# Side-chain swaps in a minibinder against a bacterial heme-binding protein

The target was a bacterial heme-binding protein.

Target sequence: MEISLQVAQDLVSKAIEKATIEFNAPICVAVCDKYGFLIAFGRMDGAPVRSIELSQGKAYTAARMGVDTDAFLERLHRENVPASYFCDQRLTGLPGGTVLKDAAGNMVGGAGISGLKPQEDLAIANMMAKRIKDI

Starting minibinder sequence: SAAAAYRLRRLRQLYQMIRRVMERGEAAGEDSLEANMTAEDRREFEAFLEEAKRDPELAEGAIEIVKDLIREGRGVEILRSVLAMVEKAAQ

Co-folded model of the target and the binder:
Amino acid sequence: MEISLQVAQDLVSKAIEKATIEFNAPICVAVCDKYGFLIAFGRMDGAPVRSIELSQGKAYTAARMGVDTDAFLERLHRENVPASYFCDQRLTGLPGGTVLKDAAGNMVGGAGISGLKPQEDLAIANMMAKRIKDI
Amino acid sequence: SAAAAYRLRRLRQLYQMIRRVMERGEAAGEDSLEANMTAEDRREFEAFLEEAKRDPELAEGAIEIVKDLIREGRGVEILRSVLAMVEKAAQ
């Protein structure tokens, strides 16, 4: 199954709602397909400028590496290897990126959140990962 | 839109009330919604429910928030009571 634009836009919209409702602070949120190509992106007014690329990089990394970005960071530390050794400057180990899977457990893309504390970015990303299984 | 912005403000107010009630229940070891609401919490929640009866999008947003909180696994008895009341208002 591939993520449609409509599904990606719904995930972006719900991420923005959660940021507003629970954290009252602006984010950038990105959804990409299983290849790491961007499908949908949202930039809230007042989100930090660095979050524009970071949210997309987190979504990309999750899709390309097949793991959440905090797990990727743990791998980099465990192996004592910088992300640059993967020959892909778009990879990031910053928490807030998650693998999106369909109800059958197949990877269908990645989501990335930036703009809040790491735990808060992860909370939104986890909501998106759970929500896509219901769509 | 101005209506969507208003709904987000109301939903945030509902979320904040729910969090106060849940935290109070955890501190007291009490899982009943009614037991953990102050008079002010009741007034706020009742006002919200009256609005939700007249605004299906507000009601739907509230249902989604409460279902997401239930999935997090804390304060489930309080949250189920909230969900039941919001769903009743949405009918």

All structures and binding effects described here were predicted by computation, and none was measured in an experiment.

1. L8W, in the binder's first helix, ranked far lower than the starting design, which remained the reference. The leucine had rested against target T20 and I21, whereas the tryptophan variant could not be placed reliably on the target. The indole was probably too bulky for the space between the helices.

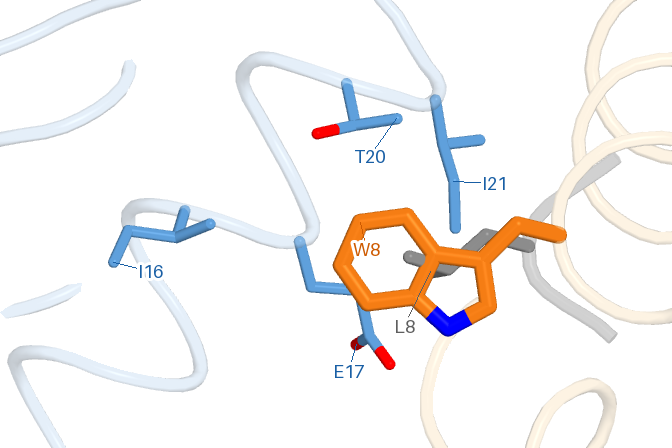
L8W beside target I16, E17, T20 and I21, with the old side chain gray, the new one orange and target residues blue. Here and below, any dashes link polar atoms that lie close in one sampled model; some don't hold up in repeat predictions, and the text doesn't count them.

2. With R12Y, one turn along the same helix, the modelled interaction got much weaker. The arginine had hydrogen-bonded to the backbone of target I21 while lying against I21 and the loop residue N24. Tyrosine gave no dependable binding geometry, suggesting that a rigid ring could not follow the arginine's path.

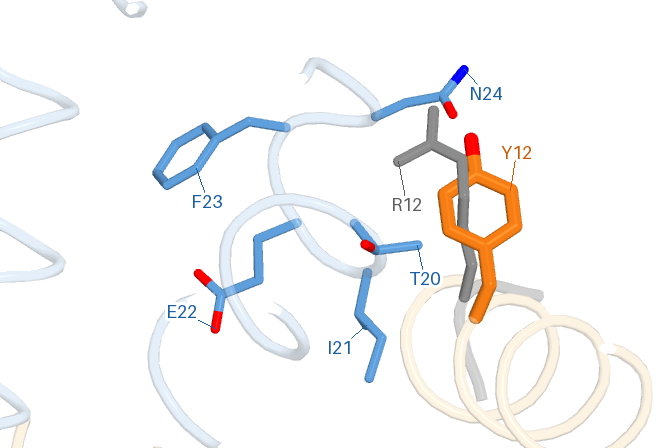
R12Y with target residues T20 through N24.

3. R12E also ranked far worse than the reference, and the binder's placement was again uncertain. Glutamate is shorter than arginine and, when charged, cannot donate a hydrogen bond to a backbone carbonyl, so it presumably could not maintain the link to target I21.

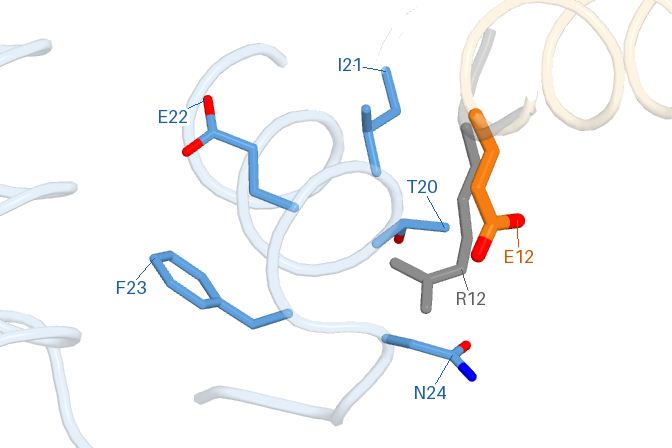
R12E alongside target T20, I21, E22, F23 and N24.

4. R71D, in the binder's third helix, ranked better and became the reference. The arginine had formed a salt bridge with target D134, while the aspartate lay against target K130 instead. Removing a positive charge near that lysine may have been worth more than the lost bridge.

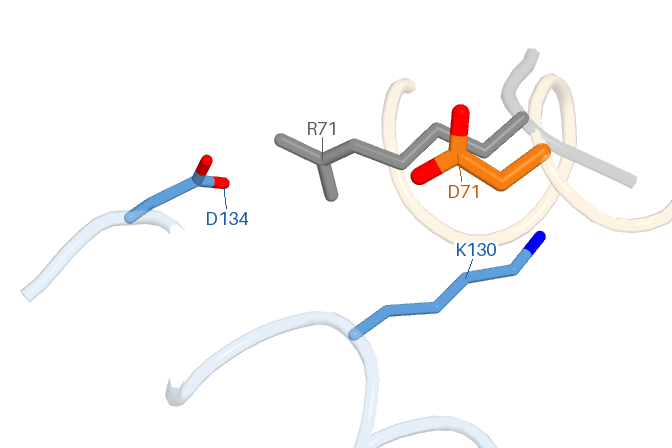
R71D with target K130 and D134.

5. A4Y, near the start of the first helix, made the modelled interaction stronger and was carried forward with R71D. Alanine had made no consistent contact, but tyrosine reached target E17, leaning on it and forming a hydrogen bond. The gain likely came from extending the interface to a position that had been idle.

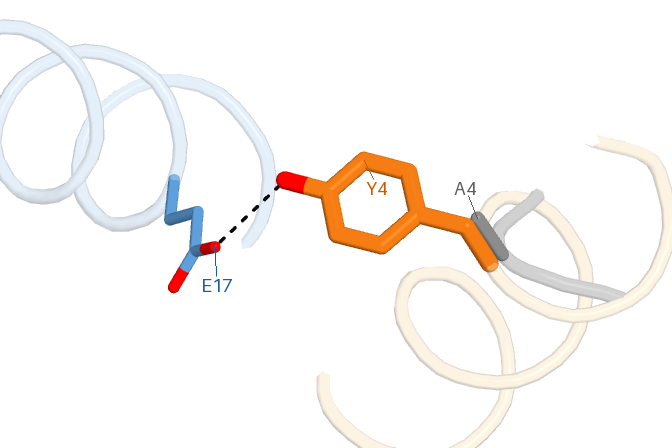
A4Y next to target E17.

6. E72M, in the third helix, was inferior to the reference by the score. The glutamate had paired with target K18 despite sitting near the similarly charged target E22, and methionine found no lasting contact. Apparently the salt bridge mattered more than any relief from repulsion between the two acids.

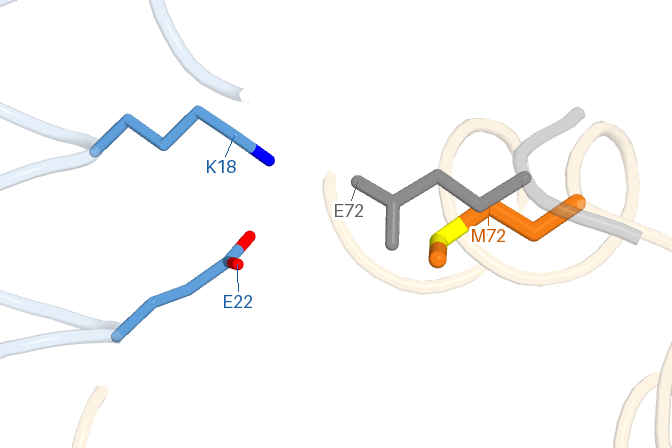
E72M with target K18 and E22.

7. R12D ranked far lower than the reference. The arginine's contacts with target I21 and N24 gave way to a complex too uncertain to interpret. Aspartate has even less reach than glutamate and likewise lacks a side-chain donor, which plausibly left the target backbone without a partner.

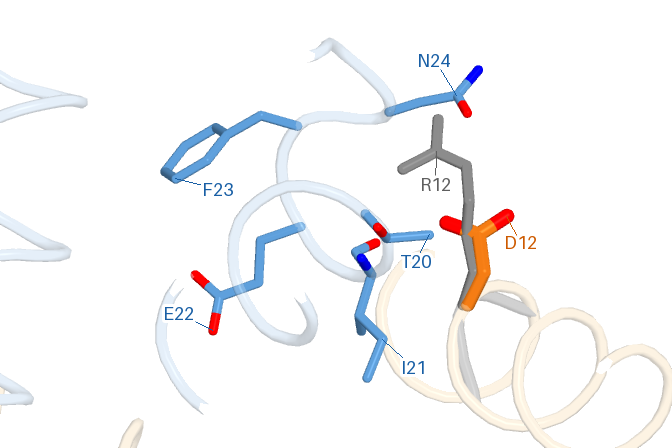
R12D, with the variant laid onto the earlier design's pose, beside target T20 through N24.

8. S32D ranked about the same as the reference and was not kept. This position lay in a binder loop, where neither serine nor aspartate engaged the target in any sustained way, so the added charge probably had little to act on.

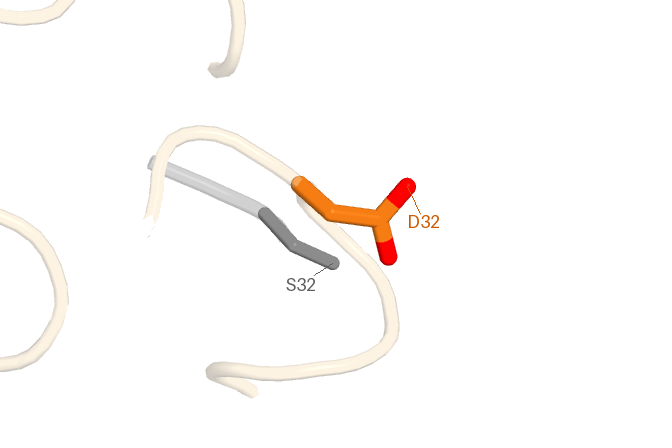
S32D, with no target residue near enough to be drawn.

9. The modelled interaction became much weaker with R12P, and no trustworthy arrangement of the two chains emerged. Proline removed the side chain that had reached target I21 and N24. It also lacks the amide hydrogen needed within a helix, so it may have disturbed the binder's first helix as well.

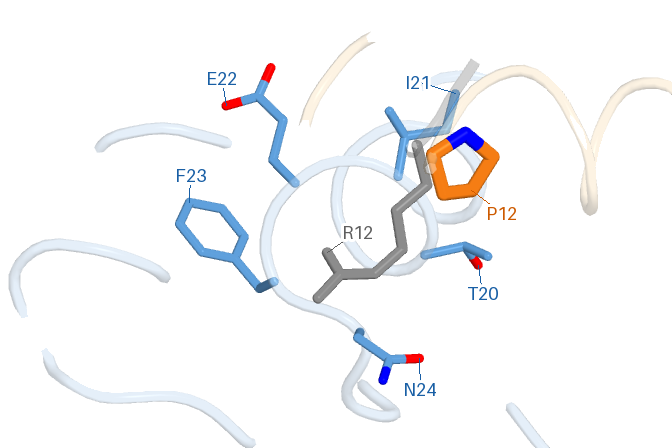
R12P against the target stretch from T20 to N24.

10. E72K ranked worse than the reference. Where glutamate had made a salt bridge to target K18, lysine put a second positive charge beside it. Target E22 might have seemed a natural partner for the lysine, but no such pairing appeared, and the lost attraction seems to have gone uncompensated.

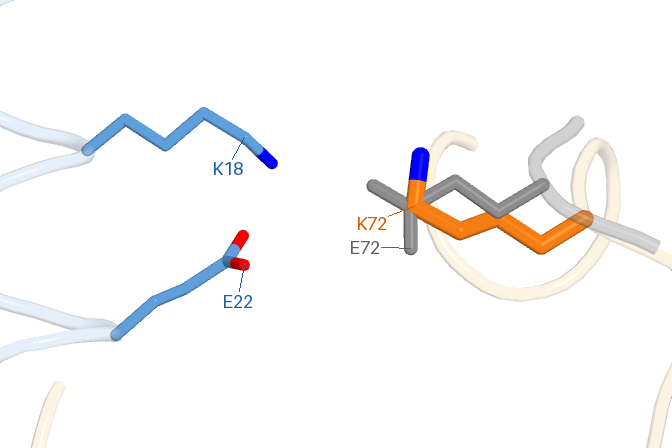
E72K near target K18 and E22.

11. I65M, in the third helix, was superior by the score and joined A4Y and R71D in the reference. Isoleucine had sat against target I21, whereas methionine only grazed it. The contacts did not explain the improvement.

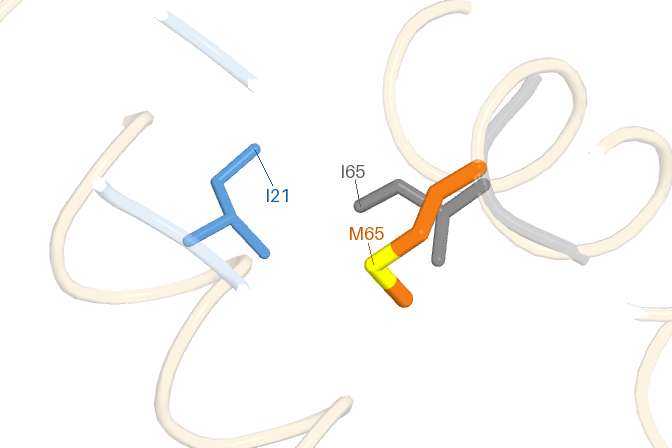
I65M beside target I21.

12. D71A left the ranking essentially unchanged, so the reference kept D71. Alanine still lay against target K130 and added a backbone hydrogen bond with it. Since a small neutral residue did about as well as the acid, the earlier gain from R71D probably owed more to removing arginine than to adding negative charge.

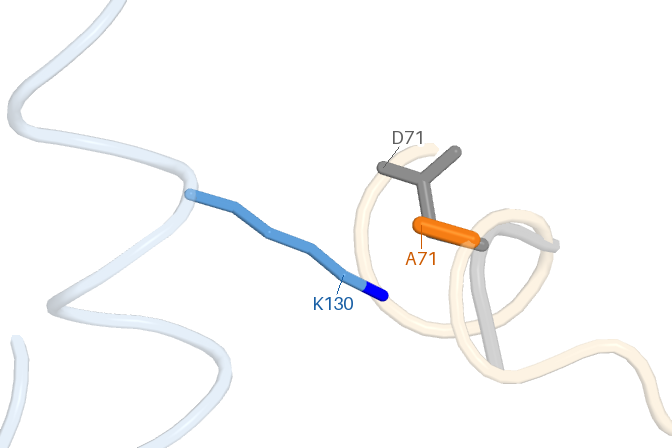
D71A with target K130.

13. Y15V, in the first helix, ranked far worse than the reference. The tyrosine had covered target I21 and E22, both of which valine scarcely reached. Binder R19 picked up contacts with target E22, including a salt bridge and a hydrogen bond to its backbone, while binder L8 lost the contact with target E17 that it had in the reference. The new polar links apparently could not replace the ring's broad surface.

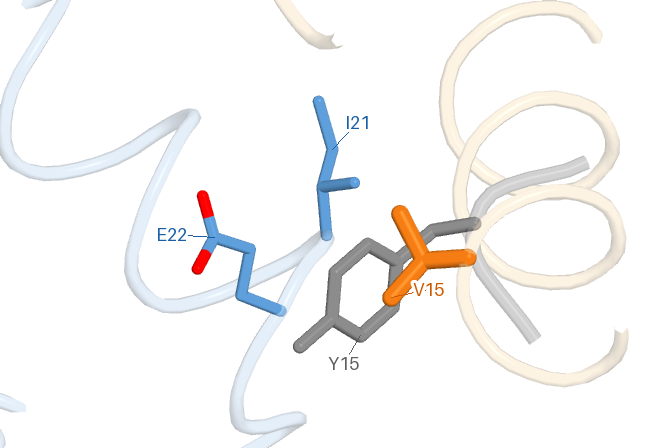
Y15V with target I21 and E22.

14. E72H was markedly inferior to the reference by the score. Histidine merely brushed target K18, where glutamate had formed a salt bridge. A mostly neutral ring would be a poor partner for lysine, although the contacts did not show why it cost more than methionine or lysine had at this position.

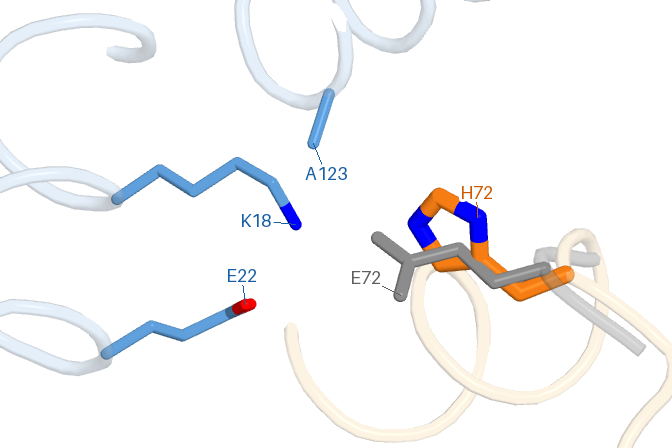
E72H among target K18, E22 and A123.

15. R12N ranked much lower than the reference. Asparagine kept both the contact with target I21 and the hydrogen bond to its backbone, but no longer reached target N24. Elsewhere, binder L8 came off target E17 and binder Y15 came off target I21, while binder M65 settled against I21 and binder E64 sat near the like charge of E17. The hydrogen bond alone thus seemed insufficient, and arginine's length may have helped to seat the whole helix.

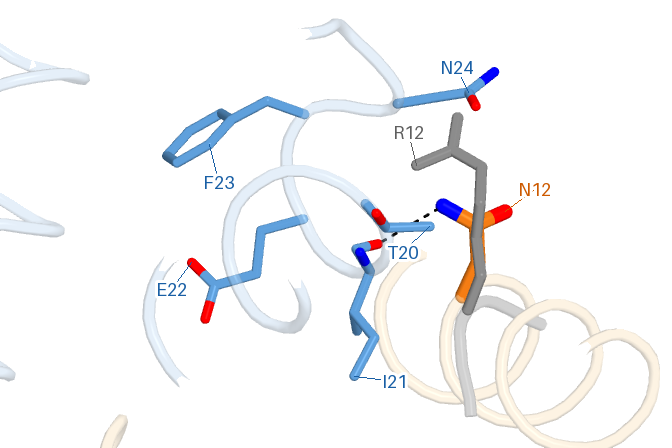
R12N with target T20, I21, E22, F23 and N24.

16. Y15R made the modelled interaction far weaker. Like tyrosine, arginine lay along target I21 and E22, and it added a salt bridge to E22. Binder R19 also gained a hydrogen bond to the backbone of target E22, and binder M65 closed onto target I21. These additions did not account for the drop, but a flexible, charged chain may have been a poorer cover for I21 than a flat ring.

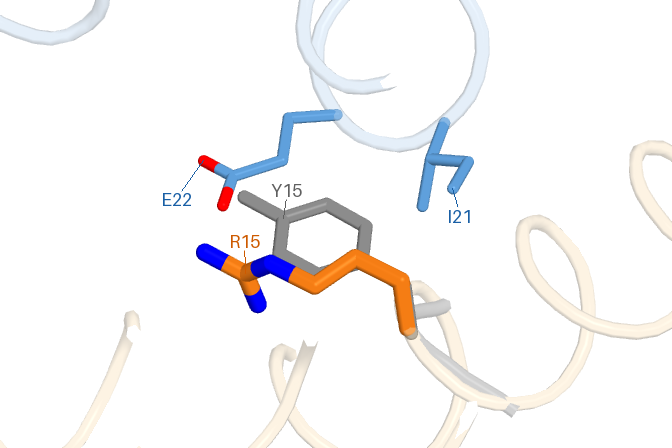
Y15R beside target I21 and E22.

17. Y15L ranked far below the reference. Leucine preserved the tyrosine's contacts with target I21 and E22, though binder L8 lost touch with target E17. Hydrophobic character alone appeared not to suffice, which pointed to a role for tyrosine's size or aromatic shape.

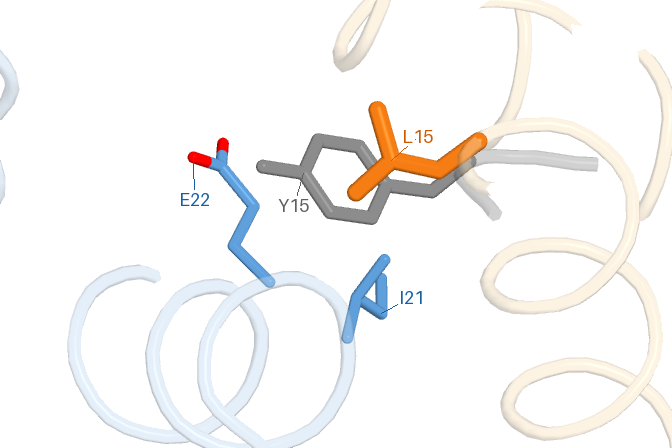
Y15L next to target I21 and E22.

18. With E72W, the design ranked much worse than the reference. Tryptophan gave up the salt bridge to target K18 and leaned on target A123 instead. Contact with so small a side chain was probably meagre compensation for the charge pair, and the bulky ring may have been hard to accommodate.

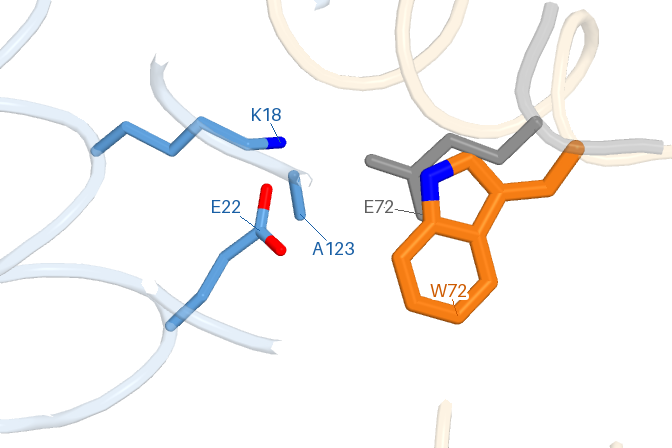
E72W with target K18, E22 and A123.

The best design overall was the reference from trial 11, carrying A4Y, I65M and R71D. It ranked far higher than the start, and its interface was predicted with confidence.

Final minibinder sequence: SAAYAYRLRRLRQLYQMIRRVMERGEAAGEDSLEANMTAEDRREFEAFLEEAKRDPELAEGAIEMVKDLIDEGRGVEILRSVLAMVEKAAQ

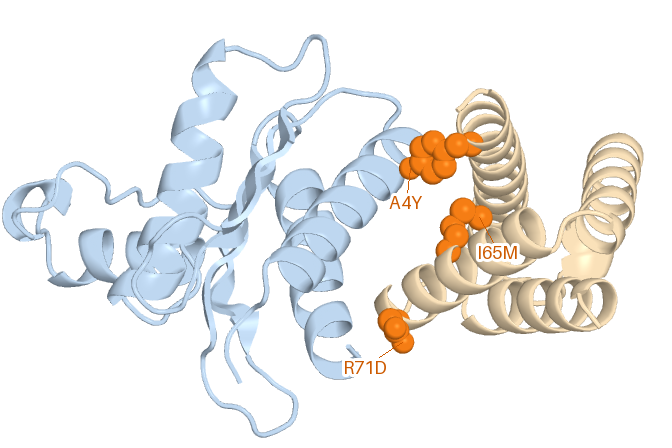
The whole final complex, with the target pale blue, the binder pale orange and the swapped side chains Y4, M65 and D71 as orange spheres.

The predictions favored a binder whose first helix gathered L8, L11, R12 and Y15 around target I21. Leucine suited position 8 far better than tryptophan. Position 12 called for arginine, long enough to meet both the target's I21 backbone and N24, and position 15 for tyrosine lying across target I21 and E22. Another tyrosine at position 4 usefully extended this face to target E17.

On the third helix, the favored design set acids against the target's lysines, with binder E64 paired to K14 and binder D68 and E72 to K18. Of those three acids only E72 was varied, and every replacement ranked lower, the rings most of all. Binder position 71, beside target K130, did better with a short side chain, acidic or neutral, and methionine was preferred to isoleucine at binder position 65 for unclear reasons. The predictions argued against adding bulk at position 8, placing arginine at 71, or trading away R12, Y15 or E72, even when a replacement offered new contacts.